# Side-chain swaps in a minibinder against 7,8-dihydroneopterin aldolase

The target, 7,8-dihydroneopterin aldolase from an Actinomycetes bacterium: MSDQIIINSFRVMASVGVLDEERTRLQPLVIDATVDVDGEKSGASDNLEDTLNYAALVEAIDAIVQERHHDLLEALADEIARASLNLDARVSRAEVVVTKVRPPIGFDVDSVAVRRSLSR

The starting binder, 65 residues long: MSLRERTYDDHFARQLSRVLDAGQTKEEFLEEMKDWVKELSPADVERYVERAYPRVLRERRARGQ

The site centred on a largely nonpolar patch of target strands, including V12, M13, P28 and V30, beside the loop residue L26. The target's R11, R25 and R102 supplied positive charges, and its D62 a negative one. The binder met this surface with two helices and their adjoining loops. Every structure and binding outcome described here came from computation, with no experimental measurement.

## Round 1: H11→K and D35→P

Our model suggested that H11→K with D35→P hindered recognition of the target. In the binder's first helix, H11 had hydrogen-bonded to the backbone of target R11, whereas lysine found no lasting partner. In the second helix, proline gave up D35's salt bridge to target R102. Binder W36 also lost its backbone hydrogen bond to target R11, perhaps because the neighbouring proline distorted the helix.

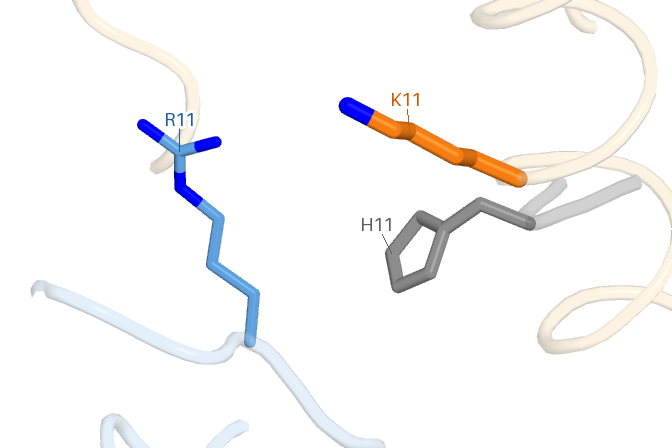
H11→K beside target R11, with the old side chain gray, the new one orange and the target blue. Dashes in these pictures mark polar contacts in a single prediction; a bond that most other predictions lack is treated as absent in the text.

## Round 2: V19→W and D35→Q

In this model, V19→W with D35→Q appeared to leave the binder far worse at binding. V19, in the first helix, had rested against target M13, but the variant could not be placed reliably. Crowding by tryptophan and the loss of a charge facing target R102 were both plausible causes.

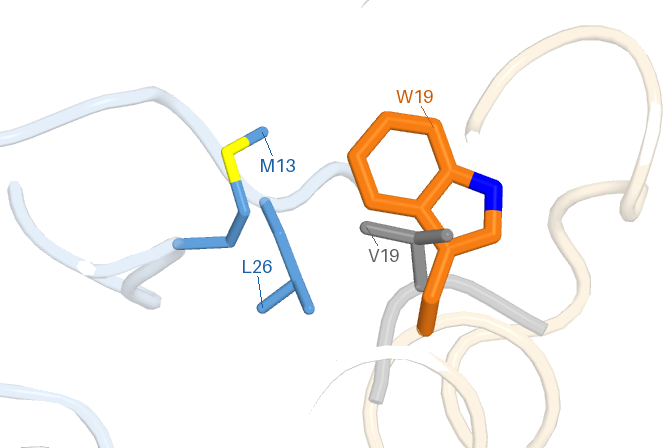
V19→W with target M13 and L26.

## Round 3: V19→M and K38→L

With V19→M and K38→L, recognition was predicted to deteriorate. Methionine kept the contact with target M13 and reached L26 too, while binder loop position 38 only grazed target R11 before and after. These contacts did not explain the decline.

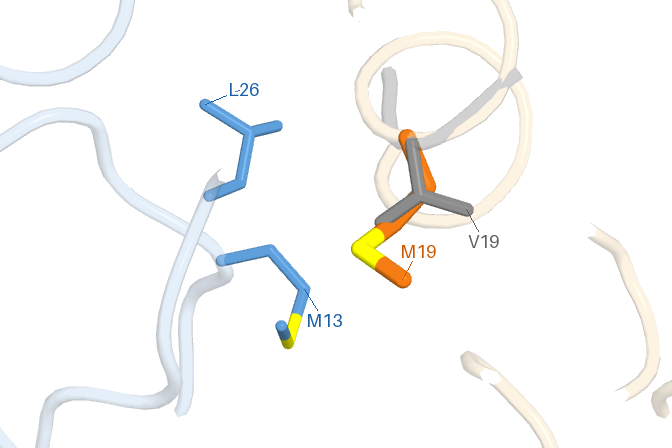
V19→M near target M13 and L26.

## Round 4: Q24→W

The model suggested that Q24→W, in the loop between the binder's first two helices, hindered recognition. Glutamine had lain against target R25 and L26 and hydrogen-bonded to the L26 backbone. Tryptophan added contact with target M13 but lost that bond. Binder H11 also lost its hydrogen bond, and W36 its contact with target L29 and V30, suggesting that the bulky ring shifted the binder. The starting design remained the running best.

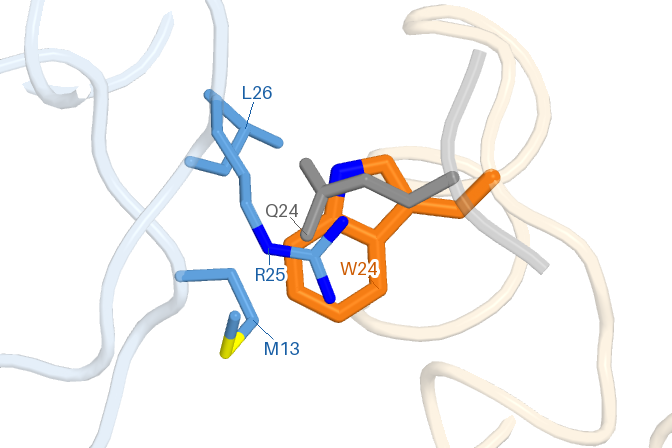
Q24→W among target M13, R25 and L26.

## Round 5: A22→Y and W36→F

In the model, A22→Y with W36→F appeared to leave the binder better at binding. Near the end of the first helix, alanine had touched only target L26; tyrosine also reached S15 and R25. In the second helix, phenylalanine kept most of tryptophan's contacts with the nonpolar patch, giving up target V12. Binder E32 lost a backbone hydrogen bond to target R102.

Wider coverage of the target loop or an easier fit for the smaller ring could have helped, but neither swap was tried alone. Both entered the running best.

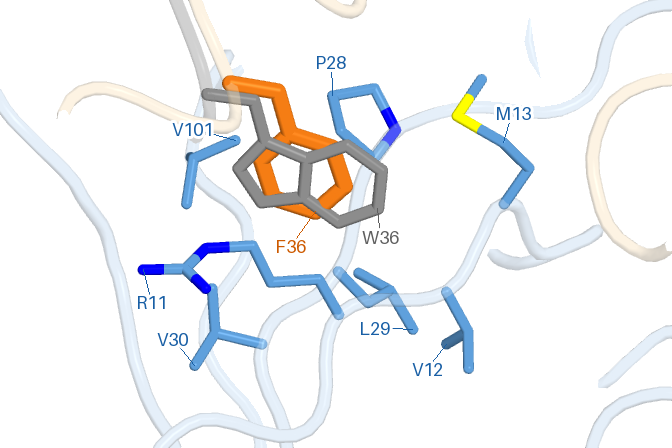
W36→F against target R11, V12, M13, P28, L29, V30 and V101.

## Round 6: V19→I and E28→V

With V19→I and E28→V, recognition was expected to deteriorate sharply. Isoleucine touched target M13 and L26, as valine did in the running best. In the second helix, however, replacing E28 removed a salt bridge to target R25, and binder E32 slipped off target P28. The lost charge pair was a likely contributor, and valine is also a poor helix former.

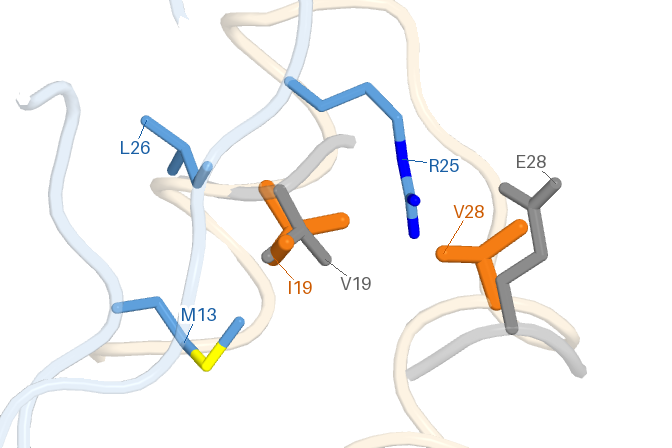
V19→I and E28→V with target M13, R25 and L26.

## Round 7: Q15→R and E32→L

Our model suggested that Q15→R with E32→L severely hindered recognition. Q15, in the first helix, had touched target V12 and hydrogen-bonded to the M13 backbone. E32, in the second, had formed a salt bridge with target R102. No dependable arrangement emerged for the variant, but adding a positive charge while removing a negative one probably suited this arginine-rich site poorly.

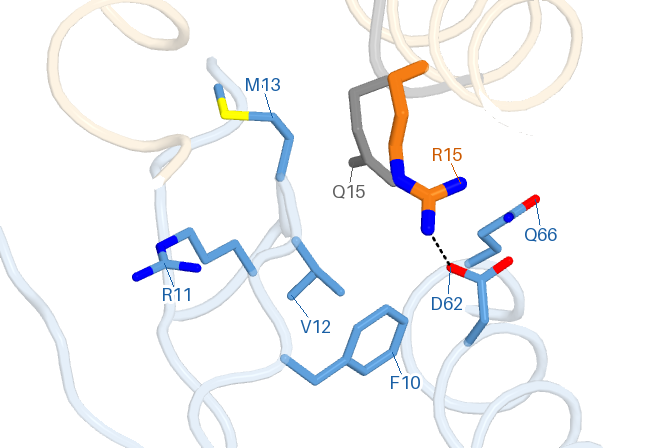
Q15→R with nearby target residues, including V12, M13, D62 and Q66.

## Round 8: Y22→M and E32→W

As modelled, Y22→M with E32→W left the binder worse at binding. Methionine kept target L26 but exchanged S15 and R25 for T24. Tryptophan still lay against target M13 and P28, yet could not replace the salt bridge to R102. New hydrogen bonds from binder R18 to the target backbone apparently did not compensate.

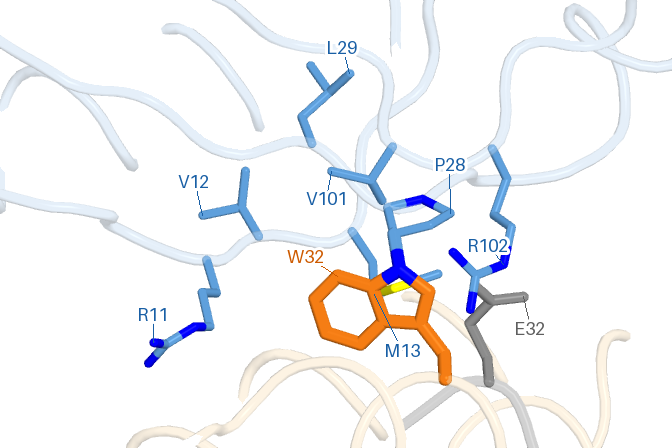
E32→W amid target residues including M13, P28 and R102.

## Round 9: F29→L and E32→Q

With F29→L and E32→Q, both in the second helix, predicted recognition fell steeply. Leucine retained phenylalanine's contact with target M13. Glutamine, shaped like glutamate but neutral, made a backbone hydrogen bond with target R102 in place of the salt bridge. Binder E39 also lost its bridge to target R11. This pointed to the value of charge pairing, although the missing aromatic ring might have mattered too.

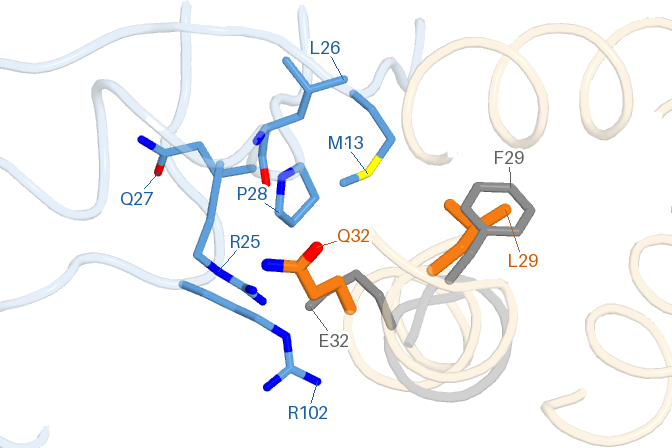
E32→Q and F29→L near target residues including M13, P28 and R102.

## Round 10: H11→T and E39→I

The model indicated that H11→T with E39→I greatly hindered recognition. Both original residues had held target R11: histidine bonded to its backbone, and the loop glutamate paired with its charge. The variant's position was uncertain, but threonine may have been too short for the first role, and isoleucine lacked the charge for the second.

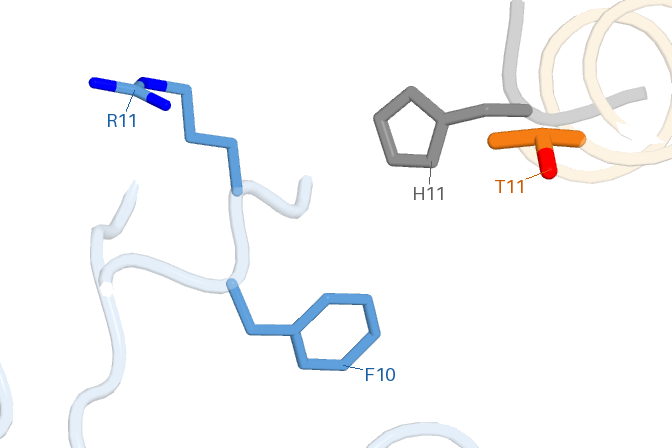
H11→T beside target F10 and R11.

## Round 11: R18→K and Q24→I

In this model, R18→K with Q24→I appeared to leave the binder much worse at binding. From the first helix, R18 had formed a salt bridge with target D62 and a hydrogen bond with Q66. Lysine keeps the charge but lacks arginine's broad bonding group, and isoleucine's side chain cannot hydrogen-bond to target L26. Without a trustworthy complex, both explanations remained tentative.

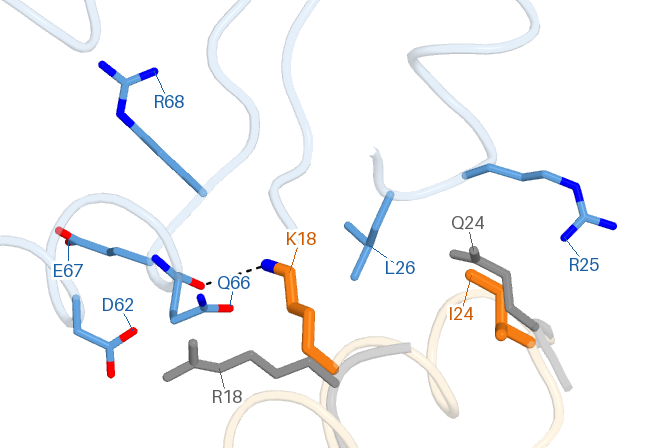
R18→K and Q24→I with target residues including R25, L26, D62 and Q66.

## Round 12: E32→P and D35→L

With E32→P and D35→L, recognition was predicted to decline. Both acids had paired with target R102; afterwards proline touched only target P28, and leucine had no stable contact. Binder E31 took up a salt bridge with that arginine, which may have softened the loss.

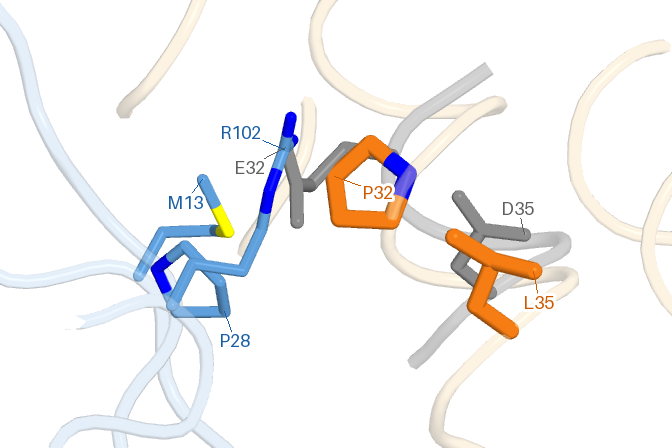
E32→P and D35→L near target M13, P28 and R102.

## Round 13: Q24→H

Our model suggested that Q24→H enhanced recognition. Histidine preserved the hydrogen bond to the backbone of target L26, nestled against that residue and added a hydrogen bond to target R25. Elsewhere, binder M33 and V37 gained contact with target M13 and R11 respectively, while Y22 let go of target R25. Unlike tryptophan in round 4, this compact polar ring seemed to add contact without sacrificing the backbone bond. It joined the running best.

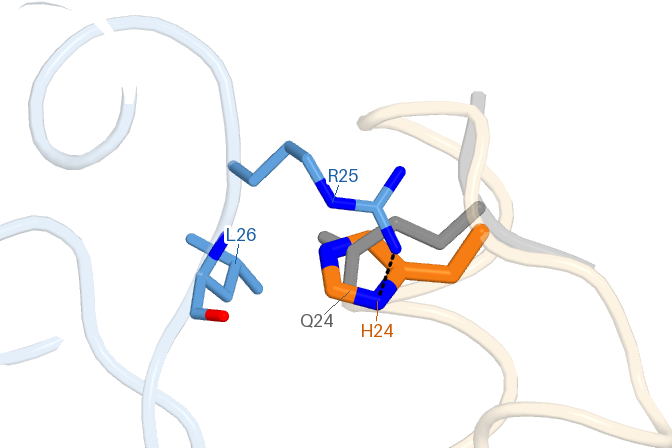
Q24→H beside target R25 and L26.

## Round 14: V19→A and D35→E

As modelled, V19→A with D35→E left the binder far worse at binding. The variant had no reliable placement to inspect. Alanine may have left a gap where valine had met target M13 and L26, or the longer acid may have aligned poorly with target R102 despite keeping its charge.

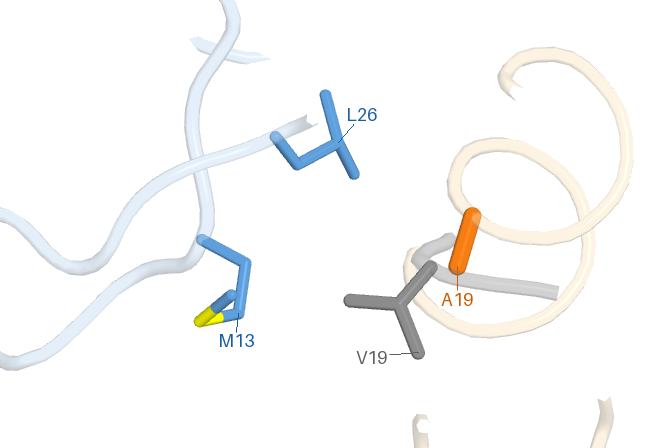
V19→A with target M13 and L26.

## Round 15: E28→Y

With E28→Y, recognition was expected to deteriorate greatly. Tyrosine lay against target R25 and hydrogen-bonded to the L26 backbone, and binder Y22 gained contacts nearby. However, target R25 lost both its salt bridge and its hydrogen bond with binder H24, and binder E32 left target P28. This lone swap supported the inference from round 6 that the binder benefited from a negative charge here.

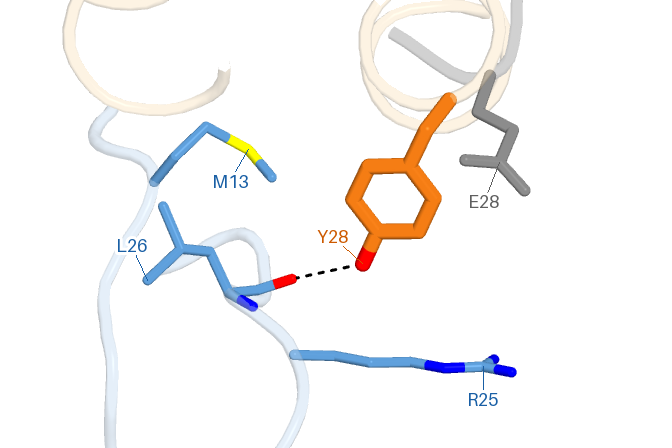
E28→Y near target M13, R25 and L26.

## Round 16: D10→A and H11→W

The model suggested that D10→A with H11→W enhanced recognition. Tryptophan kept histidine's hydrogen bond to the backbone of target R11 and also rested against that residue, a familiar pairing of aromatic ring and arginine. Binder position 10 had no lasting target contact either way, though alanine may have steadied the first helix, so the credit could not be assigned. Both swaps were kept.

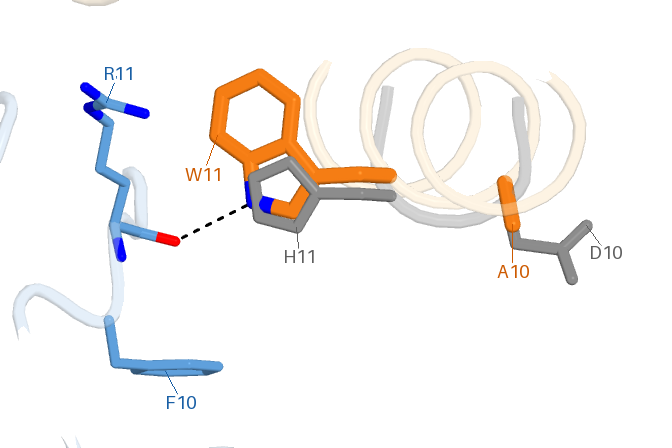
H11→W and D10→A beside target F10 and R11.

## What this target wants from a binder

The best design carried D10→A, H11→W, A22→Y, Q24→H and W36→F. It was predicted to bind far better than the start, with a confidently modelled interface.

Its sequence: MSLRERTYDAWFARQLSRVLDYGHTKEEFLEEMKDFVKELSPADVERYVERAYPRVLRERRARGQ

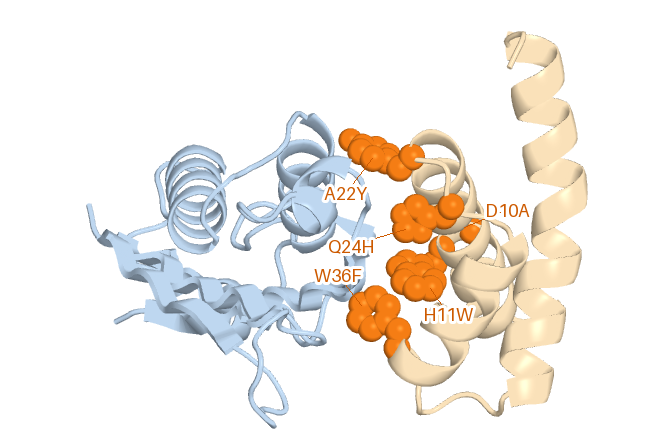
The final complex, with the target pale blue, the binder pale orange and the side chains changed from the start as orange spheres.

The predictions favored a nonpolar centre, with binder F36 over the target strands, V19 and M33 against target M13, and Y22 beside target L26. Around it they favored side chains able to hydrogen-bond to the target backbone: the binder's W11, Q15 and compact H24.

They also favored complementary charges, with binder E28 facing target R25, E32 and D35 facing target R102, E39 facing target R11, and R18 facing target D62. The evidence was cleanest at binder positions 24 and 28, where swaps were made alone.

The predictions argued against neutralizing those acids, even in exchange for more contact, and against tryptophan at binder position 24. Proline in the second helix and replacements for V19 also looked best avoided, although these were only ever tried alongside another swap.